# Substitutions in an antibody Fv modelled against a head-tail connector protein

The target is the head-tail connector protein of Enterococcus casseliflavus.

Target sequence (residues cited without a prefix): MDLNEIKNYLRVDHSFDDTLLTTLKKVAEEYVYSAIELKNVQDSRFDLAVLLLIGHFYSNRSATTGENISSLPLGVTSLIHQLRGLGSDT

Starting Fv (heavy chain H: and light chain L:, each numbered sequentially): VH: EVQLVESGGDLVKPGGSLKLSCAASGFTFSDYWMSWVRQTPDKRLEWVATISSDGSITYYPDSVKGRFTISRDNAKNTLYLQMSSLKSEDSAMYYCARNADEFIGEFDYWGQGTLVTVSA VL: DIVMTQSPSSLTVTAGEKVTMSCTSSQSKKKKKPKYVIVTWYQQKPGQPPKVLIYWEVMRASGVPDRFTGSGSGTDFTLTISSVQAEDLAVYYCQNNYISSPTFGGGTKLELK

Here is the predicted structure of the unmutated complex.
């Protein structure tokens, strides 16, 4: 999933946040890899979980209200559980 | 408001044992992974132990593995660190810390610490 | 384990100056390691425990002013304060946030002239 695909999903039509979005992709991927304990997963559920996380953090990047930093988007937990099942096939 | 209050730090001799406690309040303790982090006299921070929310998973660095045991009592909202075979390099301020979530080693709340001094 | 190296060890600056401090991660030789190193920055004021300042390399924690900016590329990470204020006097720690072996840098102490 490249930067243009991420920007299209988020409806970002400028380049001011390109470096931020690239970093958010990296951190979202590591988050999902850590949660599923697998590396180099090729599955659309992985890509969707990463995309949902990027959207979550991008939308909340300026929030300074004291909210819990460990909140996950609703669908991400379900996708993580489904992806953990792939590890049992090794 | 999240509060973490450590106790049990003391002066002990090398080879001694000590048990630290951390009283948690202001959050649902049983939902969170918890950790101990220490700060040595030279101000370096060193992670010491992590325990899962139900106590079934623990992590330790090699420097303390086999000597330290992290535990929790969810009914009492209390985290513990049992330390044995203490060495001078274990002298530090010991902080109780809450993990931000179960997948990363990020500590979003810290107590004020309890001081452990190991000296002959 | 991944070693986090911070530089400089201390900075002395005038209020209003821009400062940048750096953190570099080593490679782990262990089989169980993160695919990417992800950094959290902590601020520790005198007599206080550390507090999360920047998480996920770029996200400011609640209440952190926008003069604080985190960034990273590969193994190199930076914390920037665009205009230092008196309340920013602290030691700043970077941390590799891998769940089974989080590791801290040695810290950068920020002082005012």
């Amino acid at each position: 999933m490249d930067l243009n695909e991420i920007k299209n999903y988020l409806r970002v039509d400028h380049s001011f946040d390109d470096t931020l979005l690239t970093t958010l992709k990296k951190v979202a991927e590591e988050y999902v890899y850590s949660a599923i304990e697998l590396k180099n997963v090729q599955d659309s559920r992985f890509d969707l979980a990463v995309l949902l996380l990027i959207g979550h953090f991008y939308s909340n990047r300026s929030a300074t209200t004291g909210e819990n930093i460990s909140s996950l988007p609703l669908g991400v937990t379900s996708l993580i559980h489904q992806l953990r099942g792939l590890g049992s096939d090794t | 408001e999240v509060q973490l209050v450590e106790s049990g730090g003391d002066l002990v001799k090398p080879g001694g044992s000590l048990k630290l406690s951390c009283a948690a309040s202001g959050f649902t303790f049983s939902d969170y992974w918890m950790s101990w982090v220490r700060q040595t006299p030279d101000k370096r921070l060193e992670w010491v132990a992590t325990i899962s929310s139900d106590g079934s998973i623990t992590y330790y660095p090699d420097s303390v593995k086999g000597r330290f045991t992290i535990s929790r009592d969810n009914a009492k909202n209390t985290l513990y660190l049992q330390m044995s075979s203490l060495k001078s390099e274990d002298s530090a301020m010991y902080y109780c810390a809450r993990n931000a979530d179960e997948f990363i080693g990020e500590f979003d709340y810290w107590g004020q610490g309890t001081l452990v001094t190991v000296s002959a | 384990d991944i070693v986090m190296t911070q530089s400089p060890s201390s900075l002395t600056v005038t209020a209003g100056e821009k400062v940048t401090m750096s953190c570099t991660s080593s490679q782990s030789k262990k089989k169980k390691k993160p695919k990417y190193v992800i950094v959290t920055w902590y601020q520790q004021k005198p007599g206080q425990p550390p507090k999360v300042l920047i998480y996920w390399e770029v996200m400011r924690a609640s209440g952190v002013p926008d003069r604080f900016t985190g960034s990273g590329s590969g193994t190199d990470f930076t914390l920037t304060i665009s205009s230092v204020q008196a309340e920013d006097l602290a030691v700043y720690y970077c941390q590799n946030n891998y769940i089974s072996s989080p590791t801290f840098g040695g810290g950068t102490k920020l002082e005012l002239k």

All structures and outcomes are computed rather than measured, with each effect inferred by comparing predicted interfaces.

## Round 1: L:I38->D + L:M59->D

With L:I38->D + L:M59->D, predicted affinity falls, and the starting design remains the current lead. In that design, L:I38 in CDR-L1 rests against target E30, and L:M59 in CDR-L2 against target L24. The variant cannot be placed reliably on the target, so its contacts are unknown. Aspartate would plausibly be repelled by E30 and make a poor partner for the nonpolar L24, although the two effects cannot be separated.

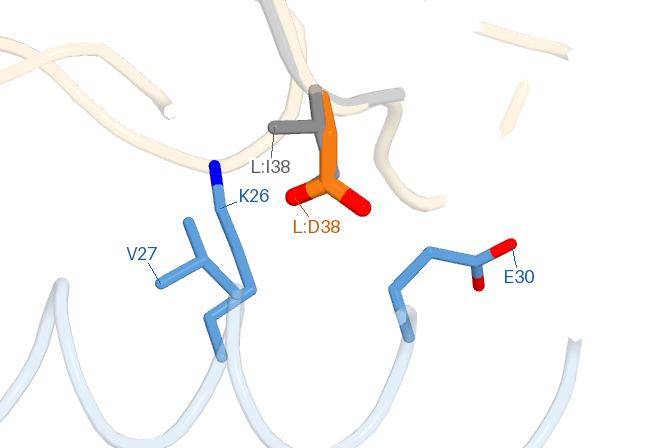
L:I38->D overlaid on the earlier pose near target K26, V27 and E30, with the old side chain in gray, the new one in orange and target residues in blue. Here and below, any dashes link polar atoms that lie close in one sampled model; only those that persist from model to model count as bonds in the text.

## Round 2: H:F103->G + L:E57->D

The pair H:F103->G + L:E57->D underperforms the current lead in silico and is discarded. H:F103 in CDR-H3 ordinarily covers a hydrophobic patch formed by target Y31, A35, L72 and I80, while L:E57 forms a salt bridge with target K26. No dependable binding mode emerges for the variant. Glycine removes the ring and makes the loop more flexible, whereas aspartate keeps the charge on a shorter side chain. The former is chemically the more drastic change, but this round does not isolate it.

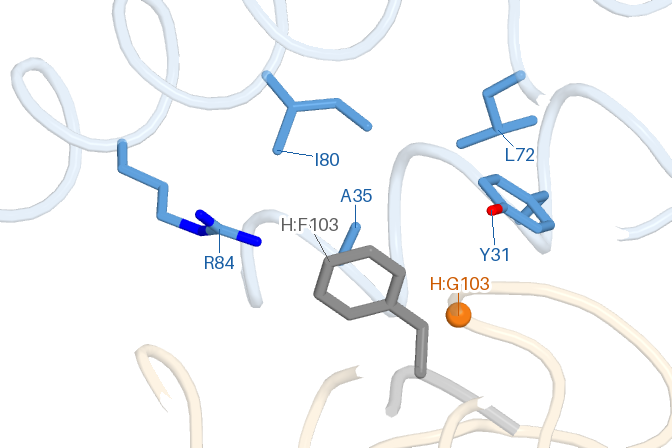
H:F103->G with target Y31, A35, L72, I80 and R84.

## Round 3: L:M59->S + L:S62->N

Predicted binding is reduced by L:M59->S + L:S62->N, and neither is kept. In the current lead, L:M59 touches target L24, and L:S62 hydrogen-bonds to the backbone of target G66. The variant's position is uncertain. Serine may offer too little nonpolar surface in place of methionine, and the longer asparagine may not fit where a small hydroxyl meets the target's main chain.

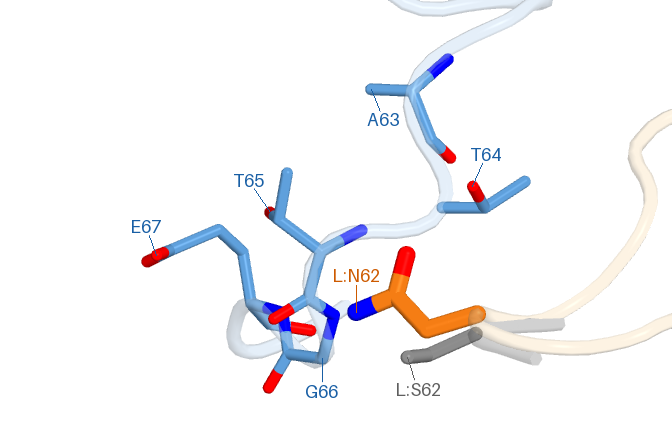
L:S62->N superposed on the earlier pose, beside target residues A63 to E67.

## Round 4: L:Y36->N + L:W56->L

The modelled interface deteriorates with L:Y36->N + L:W56->L, so the current lead stands. L:Y36 originally lies against target E30, and L:W56 spans target V27, A28, Y31 and F57. Both substitutions exchange a broad aromatic ring for a smaller side chain. Loss of buried surface is a reasonable explanation, though the prediction supplies no trustworthy complex in which to check it.

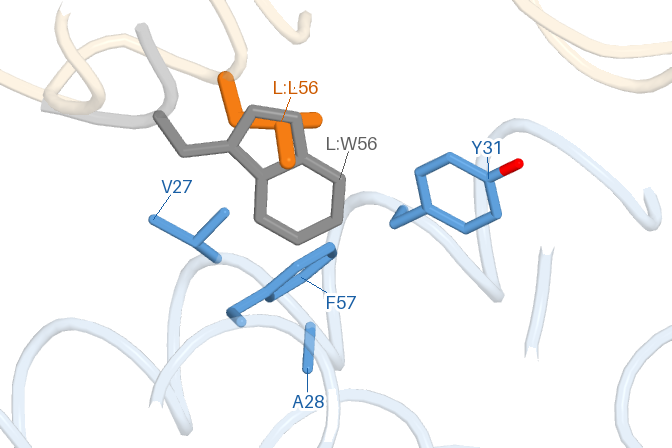
L:W56->L with target V27, A28, Y31 and F57.

## Round 5: H:F103->V + L:V58->Q

Combining H:F103->V + L:V58->Q is predicted to be damaging, and the variant is set aside. The contacts at stake are those of H:F103 with the hydrophobic patch around target A35, and of L:V58 with target T23. The new side chains cannot be located with confidence. Valine is nonpolar but may lack the reach of phenylalanine, while glutamine brings a long polar group to a compact contact.

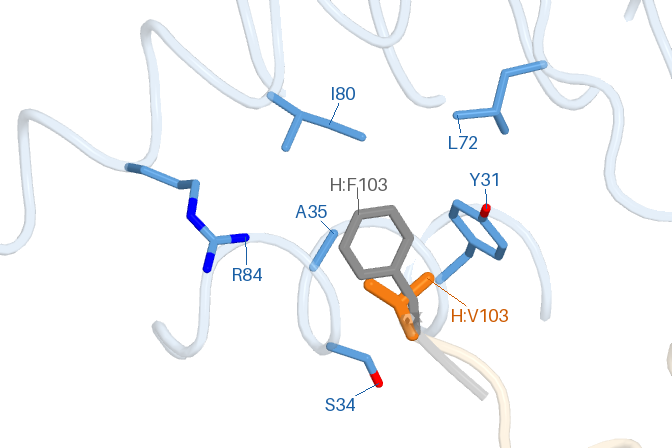
H:F103->V overlaid on the earlier pose, with target Y31, S34, A35, L72 and I80.

## Round 6: L:Y36->K + L:R60->Q

L:Y36->K + L:R60->Q lowers predicted affinity and is not carried forward. L:Y36 contacts target E30 in the current lead, whereas L:R60 has no consistent partner on the target. Lysine might seem a natural match for a glutamate, yet the variant settles into no clear orientation. The cost could come from losing the ring, from adding charge to an already lysine-rich CDR-L1, or from an indirect role of L:R60.

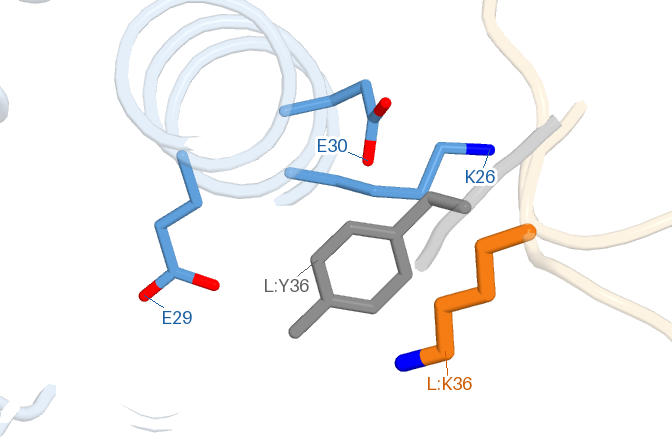
L:Y36->K placed on the earlier pose, near target K26, E29 and E30.

## Round 7: L:Y55->P + L:W56->F

The variant L:Y55->P + L:W56->F underperforms in silico, leaving the current lead in place. The framework residue L:Y55 sits against target F57 and I69, and its neighbour L:W56 also reaches F57, so together they present an extended aromatic surface. The variant's geometry is unresolved. Proline removes a ring and may distort the backbone entering CDR-L2, and phenylalanine covers less area than tryptophan; either could be responsible.

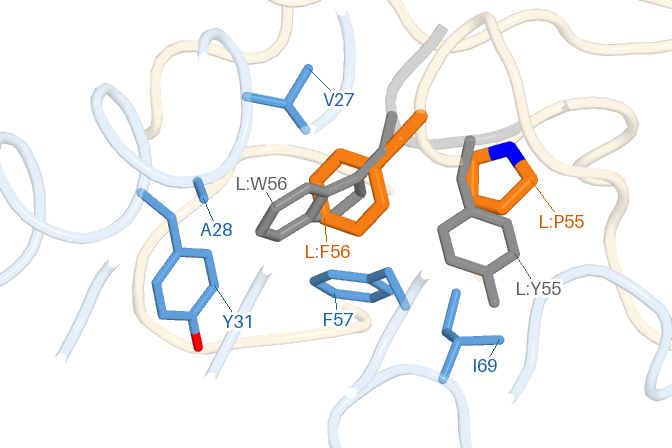
L:Y55->P + L:W56->F overlaid on the earlier pose, with target V27, A28, Y31, F57 and I69.

## Round 8: L:K35->R + L:E57->D

Predicted binding is essentially unchanged by L:K35->R + L:E57->D, and the pair is not adopted. L:K35 only grazes target K39 and N40, whereas L:R35 lies against Y33 and makes a backbone hydrogen bond with E30. L:D57 preserves the salt bridge to target K26, which suggests that the glycine was the greater liability in round 2.

The Fv also shifts. H:F103 gains target S34, L:Y36 gains E29, and L:V37 forms a backbone hydrogen bond with K26. In exchange, H:A100 loses its bond to target S70, and L:W56 leaves A28 and Y31. These gains and losses appear to cancel.

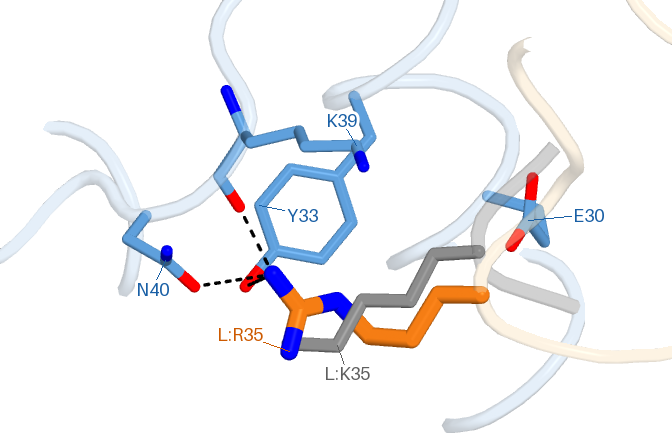
L:K35->R with target E30, Y33, K39 and N40.

## Round 9: H:A100->S + H:F103->V

Under H:A100->S + H:F103->V the modelled interface deteriorates, and both substitutions are dropped. H:A100 makes a backbone hydrogen bond with target S70, which serine could in principle retain, but the variant yields no reliable arrangement. Every replacement of H:F103 so far has accompanied a decline. This points to a need for its ring on the hydrophobic patch, although a second substitution is present each time.

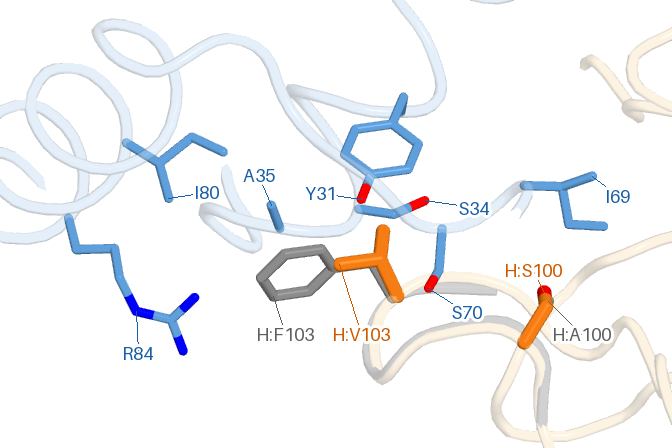
H:A100->S + H:F103->V superposed on the earlier pose, with target residues including Y31, A35, S70 and I80.

## Round 10: H:D101->L + H:I104->M

Predicted affinity rises sharply with H:D101->L + H:I104->M, and this variant becomes the current lead. H:D101 touches and hydrogen-bonds to target Y31. Leucine gives up that bond but stays against Y31 and extends to F57, I69 and S70. H:M104, like the isoleucine before it, contacts Y31.

As the Fv repositions, H:Y32 forms a hydrogen bond with target S70, H:E102 meets Y31 and H:F103 meets S34. The backbone bond between H:A100 and S70 disappears, as do the contacts of L:W56 with A28 and Y31. A likely interpretation is that this largely nonpolar surface suits leucine better than a carboxylate, which is costly to remove from water. The flexible methionine may also contribute, so the gain belongs to the pair.

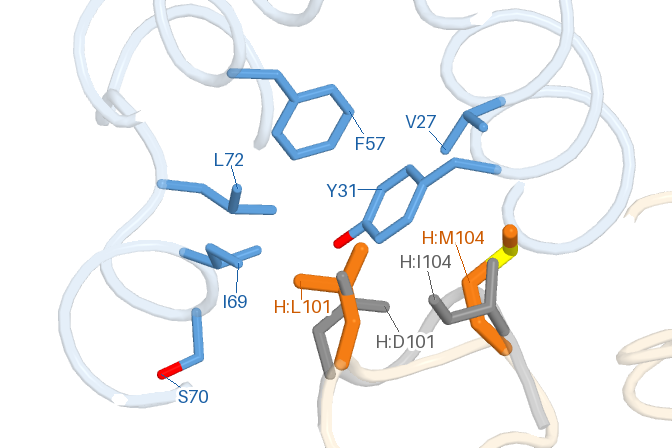
H:D101->L + H:I104->M near target V27, Y31, F57, I69 and S70, with the old binder overlaid on the new pose.

## Round 11: H:I57->Y + L:Y36->H

Relative to the new current lead, H:I57->Y + L:Y36->H reduces predicted binding and is rejected. H:I57 in CDR-H2 has no stable target contact, and the tyrosine gains a hydrogen bond to R84. The light chain, however, loses its hold. L:Y36 lies against target K26, E29 and E30, with a hydrogen bond to E29 and a backbone hydrogen bond to E30, whereas L:H36 maintains none of these. L:K35 also loses its salt bridge to E29 and its backbone bond to E30. The added heavy-chain bond seems insufficient to offset the loosening of CDR-L1.

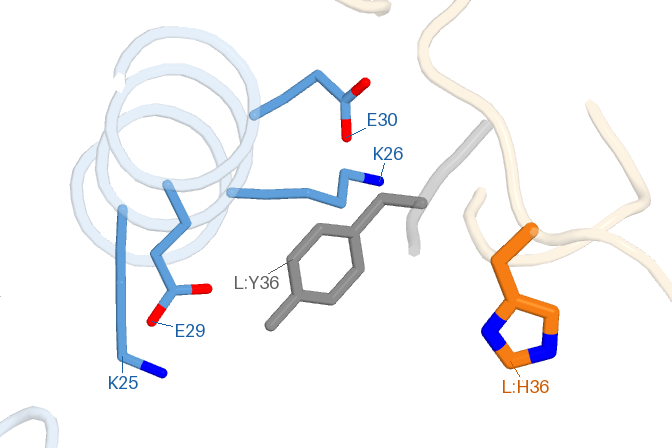
L:Y36->H with target K25, K26, E29 and E30.

## Round 12: H:W33->A + L:Y36->H

H:W33->A + L:Y36->H outperforms the current lead in silico and replaces it. Here L:H36 rests against target K26 and retains both the hydrogen bond to E29 and the backbone bond to E30. Neither H:W33 nor H:A33, in CDR-H1, engages the target consistently. Elsewhere, H:A100 recovers its backbone bond with target S70, H:M104 reaches V27 and L:K35 reaches Y33. Meanwhile H:Y32 loses its bond to S70, H:L101 leaves I69 and H:E102 leaves Y31.

The same histidine thus appears in a weaker and a stronger predicted binder derived from one parent, so the difference lies with the accompanying heavy-chain substitutions. Removing the bulky tryptophan may let nearby loops settle differently, but the contacts do not establish a mechanism.

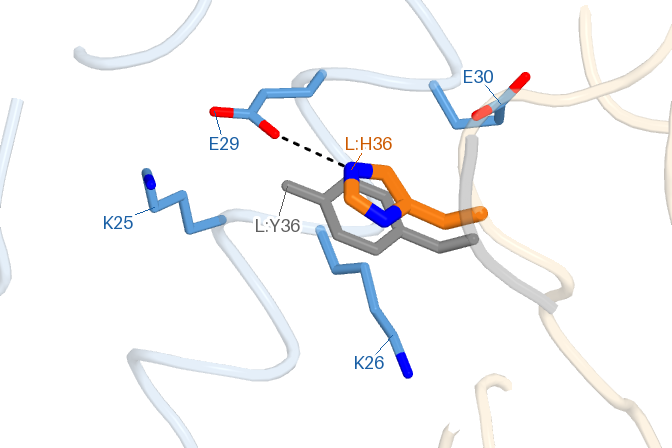
L:Y36->H beside target K25, K26, E29 and E30.

## Round 13: H:R98->K + L:P34->A

The substitutions H:R98->K + L:P34->A are predicted to be damaging and are not retained. H:R98 only brushes target E67, and the lysine similarly brushes S70. L:P34 has marginal contact with target E30 and K39, and the alanine has none that persists. The clearer losses are next door: L:K33 gives up a backbone hydrogen bond with target K39, and L:K35 loses its backbone bond with E30 and its contact with Y33. Proline may hold CDR-L1 in a suitable shape, although a contribution from H:R98 cannot be excluded.

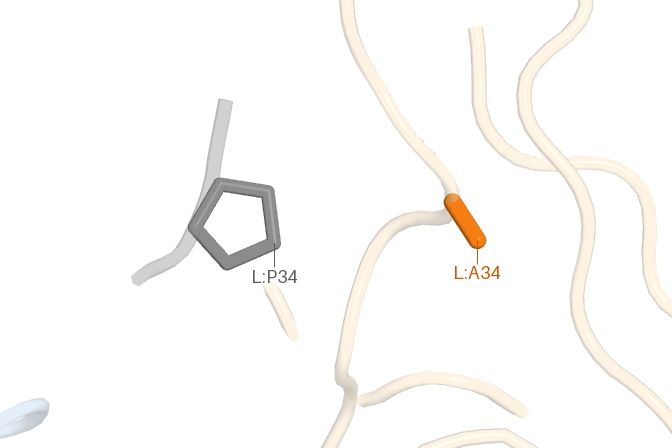
L:P34->A with the old binder overlaid on the new pose and no target residue near enough to be drawn.

## Round 14: H:A100->L + L:K35->R

The modelled interface improves with H:A100->L + L:K35->R, and both pass into the current lead. H:L100 lacks the alanine's backbone bond to target S70 and only skims G66 and S70, but H:Y32 regains its hydrogen bond to that serine. L:R35 keeps the lysine's backbone bond with target E30 and its packing against Y33, while exchanging a hydrogen bond to N40 for one to Y33. H:M104 moves from target V27 to E30, and L:Y55 loses I69.

Arginine's flat guanidinium group can both lie against a tyrosine and donate hydrogen bonds, which may suit this site. It brings no net gain in round 8, however, with another partner and background, so it cannot be credited alone.

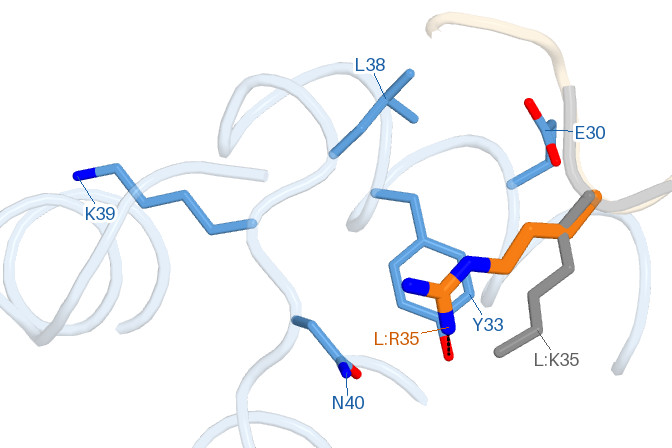
L:K35->R with target E30, Y33, L38, K39 and N40.

## Round 15: H:E102->G + H:Y109->T

Predicted affinity falls steeply with H:E102->G + H:Y109->T, and the current lead is kept. In that lead H:E102 lies against target Y31, whereas the glycine makes only glancing contact with S70. Neither H:Y109 nor the threonine holds a steady contact with the target. So small a change in contacts hardly explains so large a decline. Both positions belong to CDR-H3, and a disturbance of that loop's conformation is one possibility.

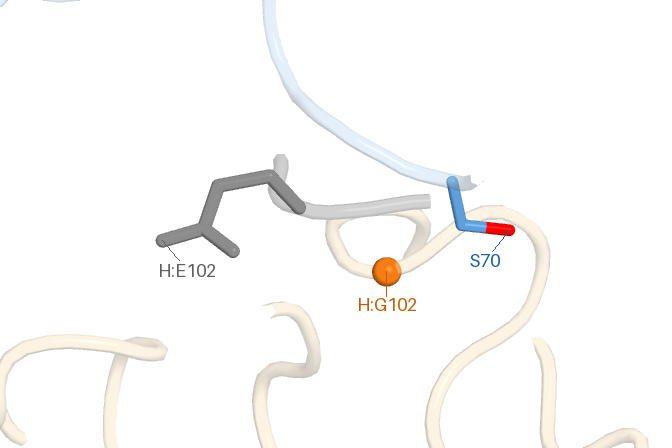
H:E102->G near target S70, with the old binder overlaid on the new pose.

## The resulting design

The best design overall comes from round 14 and carries H:W33->A + H:A100->L + H:D101->L + H:I104->M + L:K35->R + L:Y36->H. It far outperforms the starting Fv in silico, and its interface is predicted with confidence.

Final sequence: VH: EVQLVESGGDLVKPGGSLKLSCAASGFTFSDYAMSWVRQTPDKRLEWVATISSDGSITYYPDSVKGRFTISRDNAKNTLYLQMSSLKSEDSAMYYCARNLLEFMGEFDYWGQGTLVTVSA VL: DIVMTQSPSSLTVTAGEKVTMSCTSSQSKKKKKPRHVIVTWYQQKPGQPPKVLIYWEVMRASGVPDRFTGSGSGTDFTLTISSVQAEDLAVYYCQNNYISSPTFGGGTKLELK

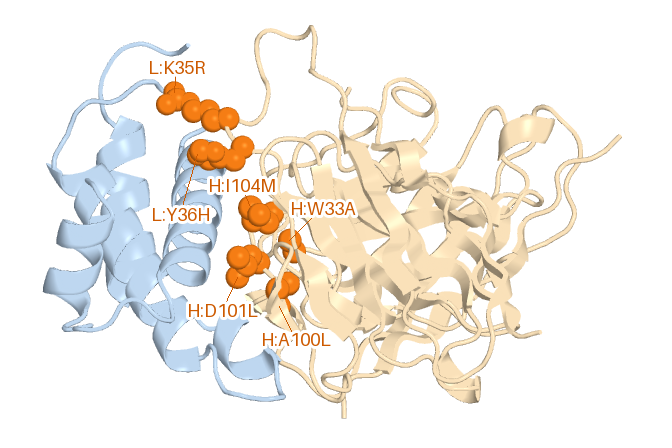
The whole final complex, with the target in pale blue, the binder in pale orange and side chains that differ from the start as orange spheres.

## What the predictions favour against this target

In CDR-H3, the predictions favour sizeable nonpolar side chains around target Y31. H:L101 covers Y31, F57 and S70, H:F103 covers Y31, S34 and A35, and H:M104 lies against E30 and Y31. H:E102 also meets Y31. Polar contacts border this core, with H:Y32 hydrogen-bonded to target S70 and H:R98 forming a salt bridge with E67.

In CDR-L2, they favour a large aromatic at L:W56, against target L24, V27, F57 and I69, and an acidic residue at L:E57, opposite K26, where aspartate also appears tolerable. L:M59 ends up against target R61, and the small polar L:S62 bonds to the backbone of T64. In CDR-L1, the preferred combination has L:R35 on target Y33, a hydrogen-bonding ring at L:H36 facing E29, backbone bonds from both to E30, and the nonpolar L:I38 against K26, V27 and E30.

The predictions disfavour shrinking H:F103 or L:W56, placing aspartate at L:I38 and L:M59, and replacing the original L:Y36 with asparagine or lysine. They also argue against changes likely to alter loop shape, such as glycine at H:E102, proline at L:Y55 or removal of L:P34. Because every substitution is tested in a pair, these preferences are best supported as combinations and are less certain for any single residue.